# Reading a nanobody interface on NusA

The surface this nanobody covers is helical and rich in charged side chains, with a few nonpolar ones among them. It belongs to the transcription termination factor NusA from Microcoleaceae, and the sequence used may be just one domain of that protein.

Target sequence: MAKDIDVDEEQLHRFIEALAAFQQVTTEKLQSVETSWNQCDQTWKGASKNQLTTDFVRTKQAIESALAAGDDAQKWLERFNEIVREFERY

Starting nanobody, 119 residues: EVQLQESGGGLVQAGGSLRLSCAASGRTDSIYARGWFRQAPGKEREFVAEIYLISGRTYYADSVKGRFTISRDNAKNTVYLQMNSLKPEDTAVYYCAAGSVESDGYSYWGQGTQVTVSS

Co-folded model of the target and the binder:
């Protein structure tokens, strides 16, 4: 049973690290964009601000949803990698 | 099995800081995640923070983001919860927990350590 599982755990481990780095960097960059938007928002006047605000909020929400899905995948992969490593021990 | 032991709880004034520790012993080689939960009197236990052991990624409840930090010391098999800017609402018994591949979610729990934040 355990010997029938043929998973390259080193490649899986590297994939998990790459995903974690992507999640971290993307989260940080979104926070930076929001900070800059808040600064710009404080001084912006006029009707064009309303349209840009709507588009920004929609874009931010879409990225946050994608990041949440990526976090779920990360958590699942962390457990799965340890399952694979236990099979390697036995 | 895995045994978890919390320490570092106590009484502190609002605005103060505490650092909780959770040492793990036993068969820890199947643990993929460590976390902190808390339970105030008359309330359900709630998630506080967790760390995943391959990536080192951390996750926090919204109520503690920016104030609490989870970290680990692999050599001591210990995780920590640094709690800053404490509020009376943070008063609870704090439990550490560990997620093992044997079960979904957190299957090992410490006995808890009391944190009391006075105004």

Every statement about binding here rests on a computed assessment of a predicted structure, and nothing has been measured. Each mutant is built from and compared with the template, the best design so far. Numbering runs sequentially along each chain rather than by an antibody scheme. Mutations are always in the binder, whose three binding loops are CDR1, CDR2 and CDR3.

## 1. I54Y

What happens when I54Y puts an aromatic ring into CDR2?

Prediction: The calculation is indifferent, and the template stays. Ile54 lies against target His13, Ile16, Glu78 and Asn81. Tyrosine keeps much of this and adds hydrogen bonds to target His13 and Glu17. Elsewhere, binder Ser30 gains a hydrogen bond, but Asp104 loses its salt bridge to target Arg79, so gains and losses may cancel.

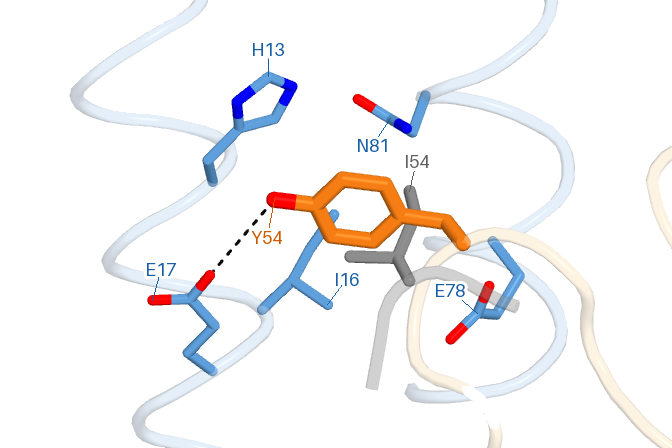
I54Y near target His13, Ile16 and Glu17, with the old side chain gray, the new one orange and target residues blue. In every panel, a dashed line is a polar contact in that particular model; the text follows the consensus of the predictions, so the two can differ.

## 2. E102T and D104K

How does CDR3 fare when E102T and D104K replace two acids?

Prediction: The pair is disfavored, and no reliable pose emerges. Glu102 only grazes target Arg79, whereas Asp104 forms a salt bridge with it. Lysine would bring like charges together, a plausible cause, although neither mutation is tested alone.

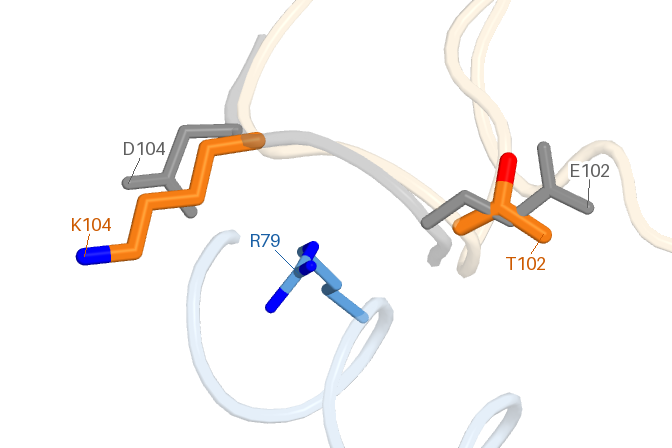
E102T and D104K beside target Arg79.

## 3. Y52R

What does Y52R, trading a CDR2 ring for a positive charge, do?

Prediction: It is neither favored nor disfavored, so Tyr52 stays. The tyrosine rests against target Lys75 and Glu78. With arginine the binder docks differently, contacting target Asp71 and forming a salt bridge with Asp72. Similar outcomes can thus come from different poses.

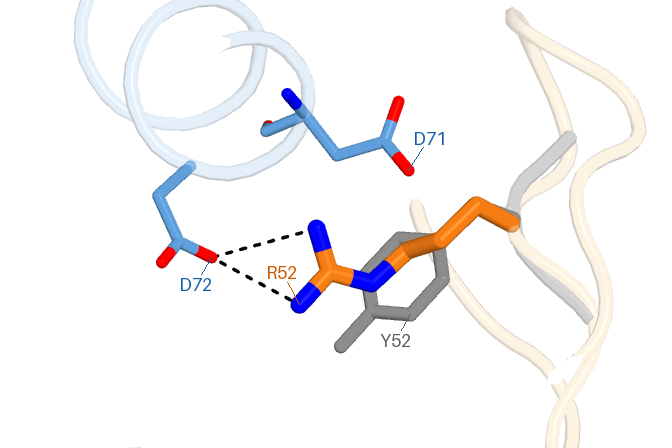
Y52R with target Asp71 and Asp72, the old binder laid onto the new pose.

## 4. Y52N

And what of Y52N, a small amide at the same position?

Prediction: The calculation disfavors it. The ring's contacts with target Lys75 and Glu78 give way to an uncertain placement. Tyrosine and arginine both have a reach that asparagine lacks, which suggests that size matters here.

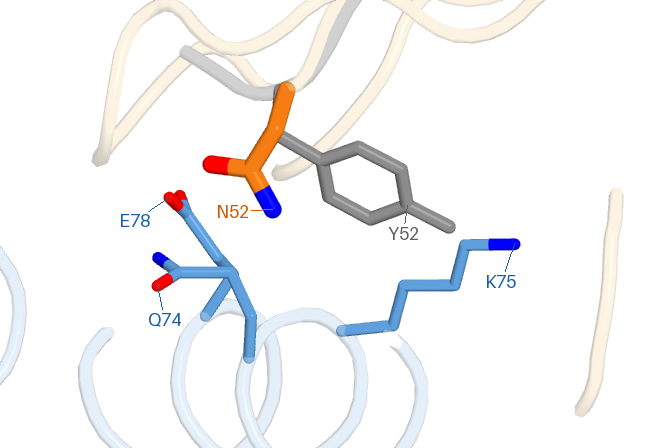
Y52N near target Lys75 and Glu78, laid onto the template's pose.

## 5. R27I

Does removing a CDR1 charge with R27I matter?

Prediction: The outcome is essentially unchanged, and the template stands. Arg27 merely brushes target Tyr90, and isoleucine finds no lasting contact. This position appears to be peripheral.

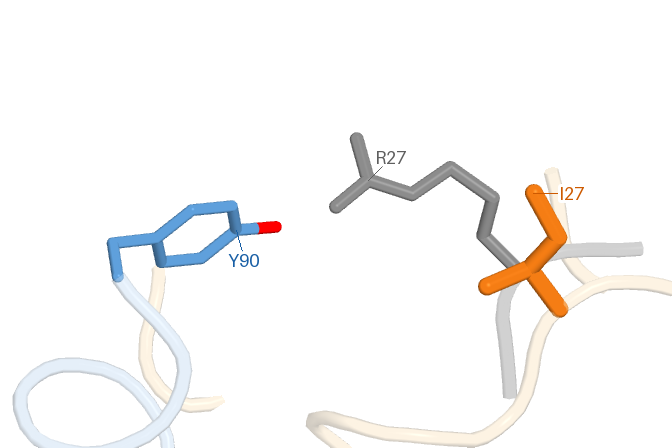
R27I near target Tyr90.

## 6. R57M

What follows when R57M swaps a CDR2 arginine for a long, neutral side chain?

Prediction: This mutant is disfavored and cannot be placed with confidence. Arg57 lies along target Ala20, Gln23 and Gln74, hydrogen-bonds to Gln24 and forms a salt bridge with Asp71. Methionine can imitate its greasy stem but not its charged tip, which probably explains the loss.

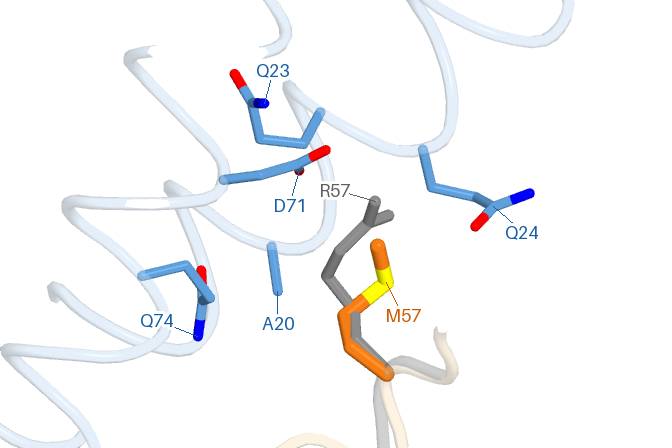
R57M among target Ala20, Gln23, Gln24, Asp71 and Gln74, laid onto the template's pose.

## 7. E50M

How does methionine do at the start of CDR2, in E50M?

Prediction: E50M is disfavored by the calculation. Glu50 pairs with target Lys75 in a salt bridge that methionine cannot make, and the mutant has no dependable pose. The missing charge is one possible reason; a change in how the loop is supported is another.

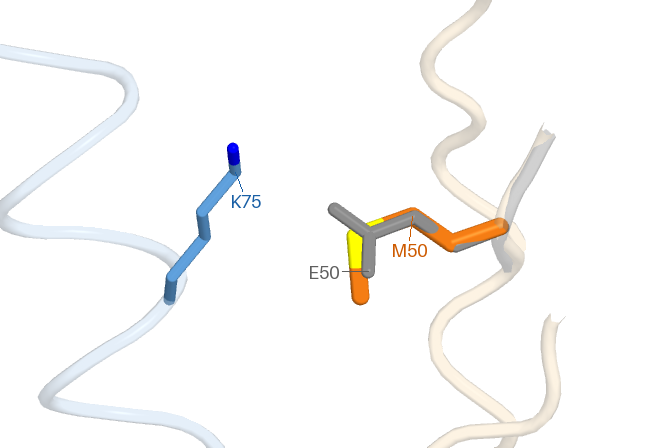
E50M near target Lys75, laid onto the template's pose.

## 8. S30G

What comes of removing a CDR1 side chain with S30G?

Prediction: The calculation favors it, and it becomes the template. Ser30 hardly reaches target Glu82 and Glu86, while Gly30 hydrogen-bonds to both through its backbone. Binder Asp29 gives up a backbone hydrogen bond to target Arg89. Glycine's small size and flexibility may let the loop settle closer to the helix.

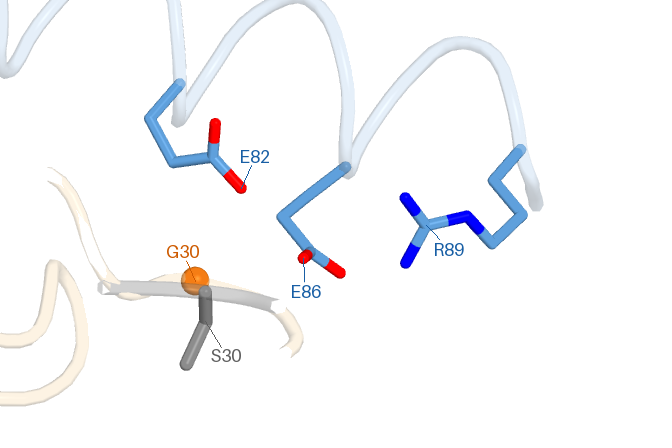
S30G near target Glu82, Glu86 and Arg89.

## 9. G30D

What if G30D then places an acid there?

Prediction: It is disfavored, and the docking becomes uncertain. Where Gly30 offers its backbone to target Glu82 and Glu86, aspartate brings bulk and a negative charge. Crowding and repulsion are both likely.

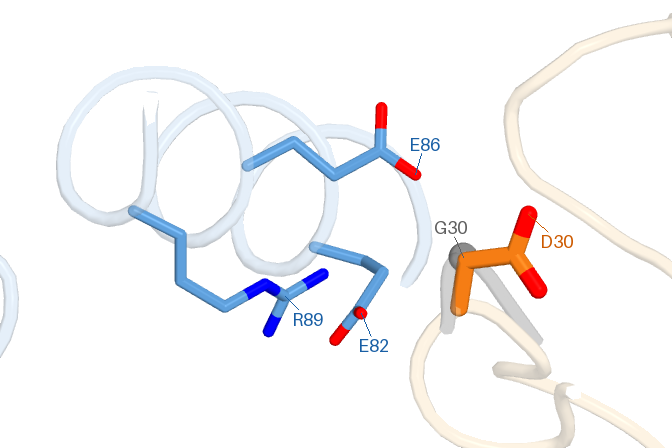
G30D near target Glu82, Glu86 and Arg89.

## 10. S55F

How is a large ring received in CDR2, with S55F?

Prediction: The calculation strongly disfavors this mutant and settles on no clear pose. In the template, Ser55 hydrogen-bonds to target Gln74 and Glu78, reaching the latter through its backbone as well. Phenylalanine has no hydroxyl and probably needs more room than the site offers.

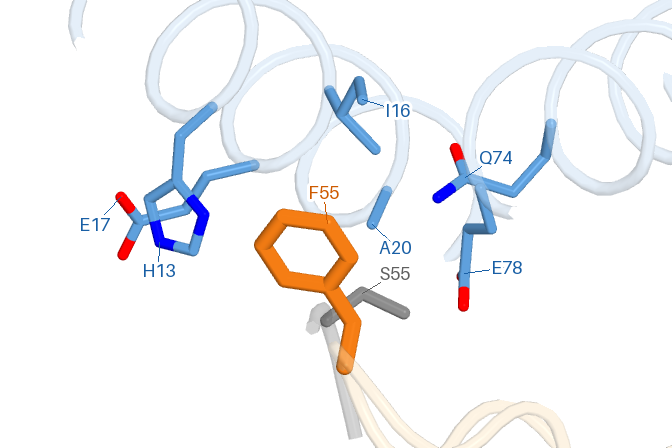
S55F among target Ile16, Ala20, Gln74 and Glu78.

## 11. S55D

What about S55D, which keeps the position small and polar?

Prediction: It too is strongly disfavored, with no trustworthy pose. Serine can donate a hydrogen bond to target Glu78, whereas the aspartate side chain cannot and would repel it. Both substitutions point to a need for a small, neutral donor.

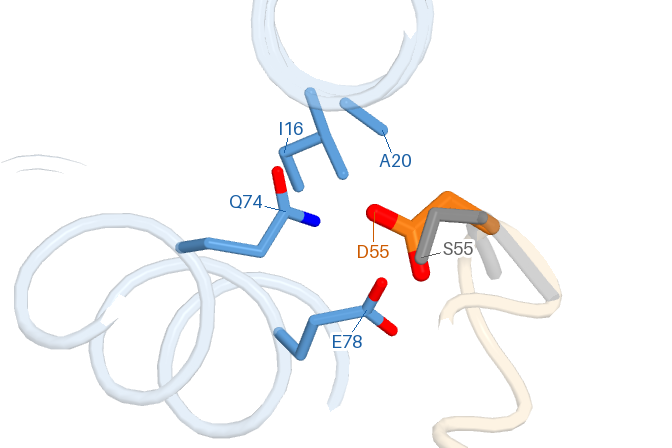
S55D near target Gln74 and Glu78, laid onto the template's pose.

## 12. S103Q

Does a longer polar side chain in CDR3, S103Q, change anything?

Prediction: The result is neutral, so Ser103 remains. Serine and glutamine both just skim target Arg79, and the extra length finds no new partner.

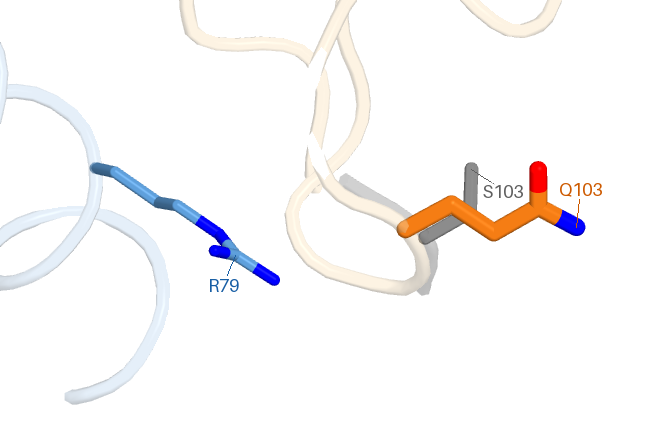
S103Q beside target Arg79.

## 13. I54F

How does I54F, a ring without a hydroxyl, fare in CDR2?

Prediction: It is favored and becomes the template. Phe54 keeps isoleucine's contacts with target His13 and Ile16 and the backbone hydrogen bond to Glu78, but leans against Glu17 instead of Glu78 and Asn81. A flat, nonpolar face may suit this patch. Tyrosine's neutral result came on an earlier template, so the hydroxyl cannot be singled out as the difference.

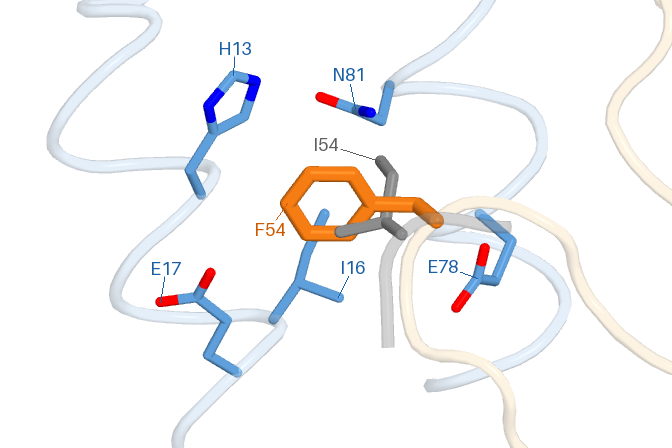
I54F among target His13, Ile16, Glu17, Glu78 and Asn81.

## 14. Y52H and Y59F

What happens when Y52H and Y59F alter two CDR2 tyrosines together?

Prediction: The combination is strongly disfavored. The binder adopts another pose, in which His52 meets target Asp71 instead of Lys75 and Glu78. Tyr59 hydrogen-bonds to target Asp71 and lies against it and Lys75, while Phe59 scarcely reaches Asp71. This mutant alone cannot apportion the damage.

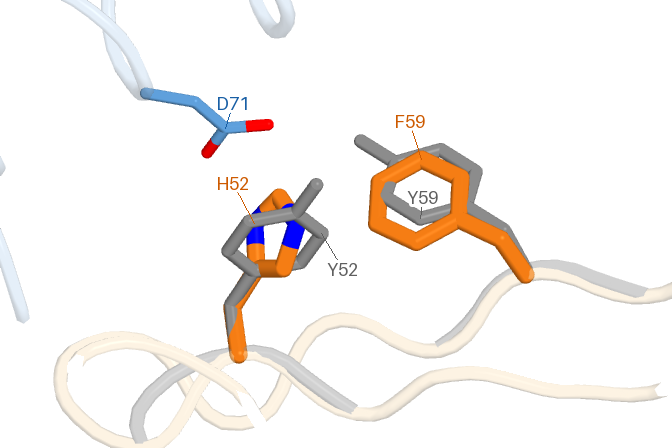
Y52H and Y59F with target Asp71, the old binder laid onto the new pose.

## 15. I31T and Y59F

And if Y59F is paired instead with I31T in CDR1?

Prediction: This pair is favored by the calculation, and both mutations enter the template. Thr31, like isoleucine, only grazes target Glu82. Phe59 still rests against target Asp71 but loses the hydrogen bond and the Lys75 contact. Binder Tyr32 now meets target Lys75, and binder Tyr52 and Arg57 gain contacts with target Gln74.

The salt bridge from binder Glu50 disappears, as do the backbone hydrogen bonds from Phe54 and Ser55 to target Glu78, so these are not indispensable. Neither mutation can take sole credit, but tolerance of Phe59 here casts suspicion on Y52H in the previous mutant.

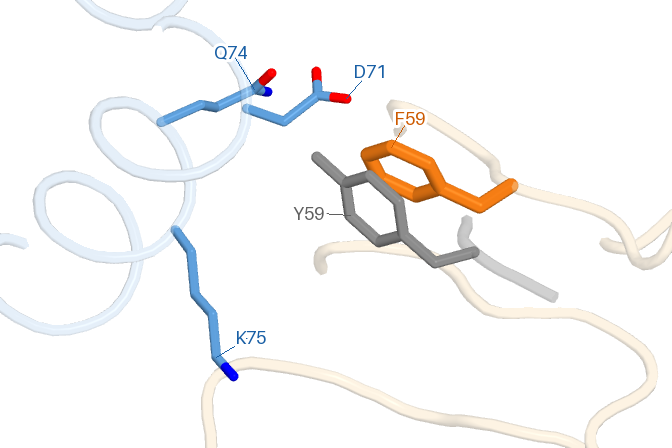
Y59F near target Asp71, Gln74 and Lys75.

## 16. T58Y and S100G

What do T58Y in CDR2 and S100G in CDR3 achieve together?

Prediction: The calculation shows no preference, and neither is kept. Thr58 hardly meets target Gln24, whereas Tyr58 lies against it, bonds to it through the backbone and hydrogen-bonds to target Glu28. Position 100 stays at the fringe of target Arg79. Added contacts need not improve predicted binding, though the two mutations could also offset each other.

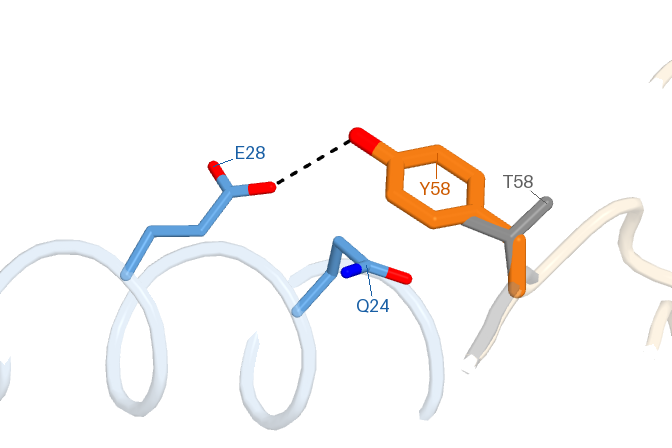
T58Y near target Gln24 and Glu28.

## 17. F54N

How does the CDR2 tip respond to a small amide, F54N?

Prediction: The mutant is strongly disfavored. Asn54 hydrogen-bonds to target Glu78 but abandons the ring's contacts with His13, Ile16 and Glu17. The pose shifts, and although CDR2 picks up other contacts, binder Asp29, Gly30 and Tyr32 lose links to target Arg89, Glu82 and Glu78, respectively. The ring may help hold the whole binder in place.

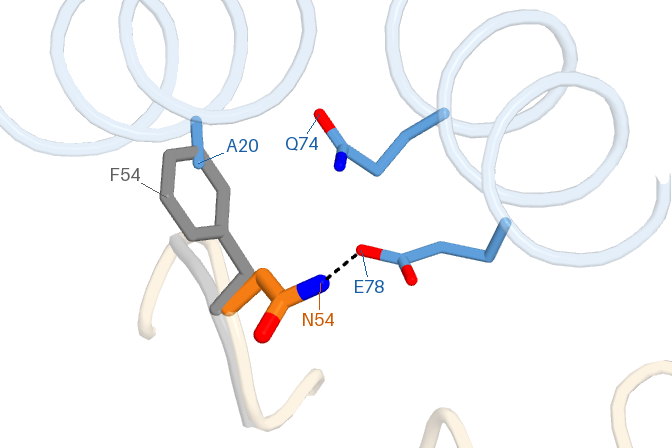
F54N with target Ala20, Gln74 and Glu78, the old binder laid onto the new pose.

## 18. F54I

What does F54I, restoring the original residue, do in this template?

Prediction: The calculation strongly disfavors the reversal. Ile54 still touches target His13 and Ile16, and backbone hydrogen bonds to target Glu78 return. It loses the contact with target Glu17, however, and binder Tyr52 loses target Gln74. The direction agrees with mutant 13, but these modest changes do not explain the size of the drop.

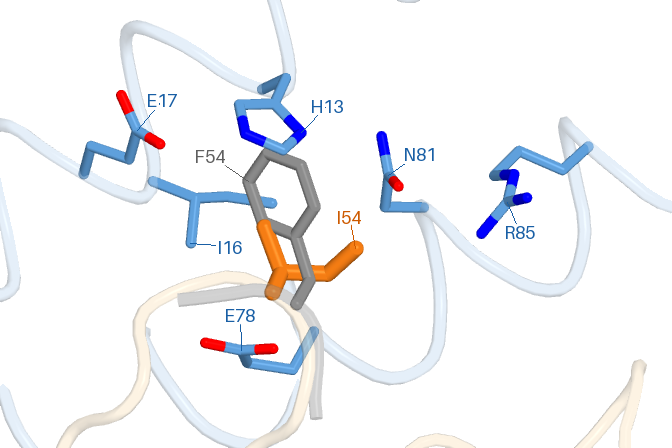
F54I among target His13, Ile16, Glu17 and Glu78.

## 19. F54T

Where does F54T, branched but polar, fall?

Prediction: It is disfavored, and Phe54 stays. Thr54 contacts target His13 and Ile16, hydrogen-bonds to Asn81 and reaches Glu78 through its backbone, but also misses Glu17. Threonine suffers less than isoleucine, so greasiness alone cannot account for the series. The ring's shape and reach probably count.

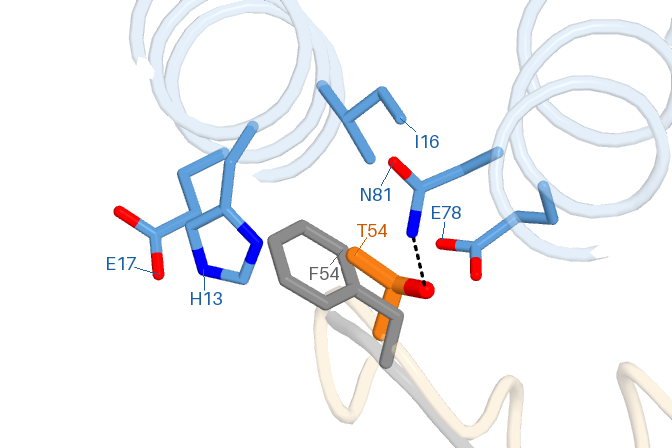
F54T among target His13, Ile16, Glu17, Glu78 and Asn81.

## What the predictions favor

The best design is mutant 15, carrying S30G, I31T, I54F and Y59F. The calculation favors it greatly over the start, although confidence in its modelled interface is only moderate.

Final sequence: EVQLQESGGGLVQAGGSLRLSCAASGRTDGTYARGWFRQAPGKEREFVAEIYLFSGRTFYADSVKGRFTISRDNAKNTVYLQMNSLKPEDTAVYYCAAGSVESDGYSYWGQGTQVTVSS

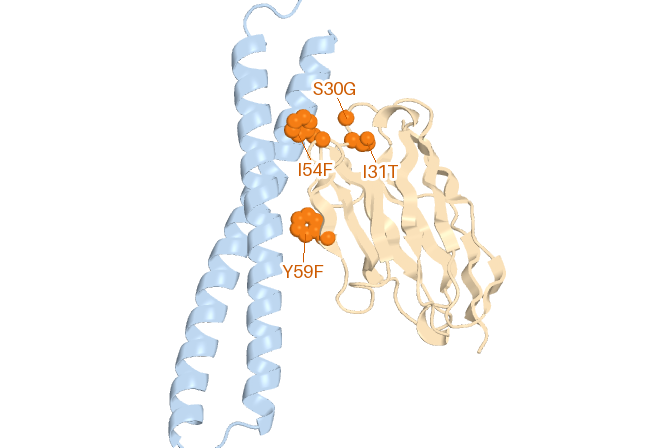
The final complex, with the target pale blue, the binder pale orange and side chains that differ from the start as orange spheres.

In CDR2, the predictions favor phenylalanine at 54 against target His13, Ile16 and Glu17, and serine at 55 bonding to target Gln74 and Glu78. They also favor a large residue at 52, with tyrosine covering target Lys75 and Glu78, and arginine at 57 pairing with target Asp71. Position 59 can rest against that aspartate without a hydroxyl, at least alongside Thr31.

In CDR1, glycine is preferred at 30, next to target Glu82. Binder Asp29 and Asp104 meet target Arg89 and Arg79 with opposite charges, while Tyr32 and Val101 cover the helix around target Arg79 and Glu82, though none of these four is tested alone.

The predictions argue against acids at 30 or 55, bulk at 55, smaller residues at 52 or 54, methionine at 50 or 57, and replacing the two CDR3 acids with threonine and lysine. This target appears to want a well-fitted ring, close backbone approach and matched charges more than it wants extra contacts at the rim.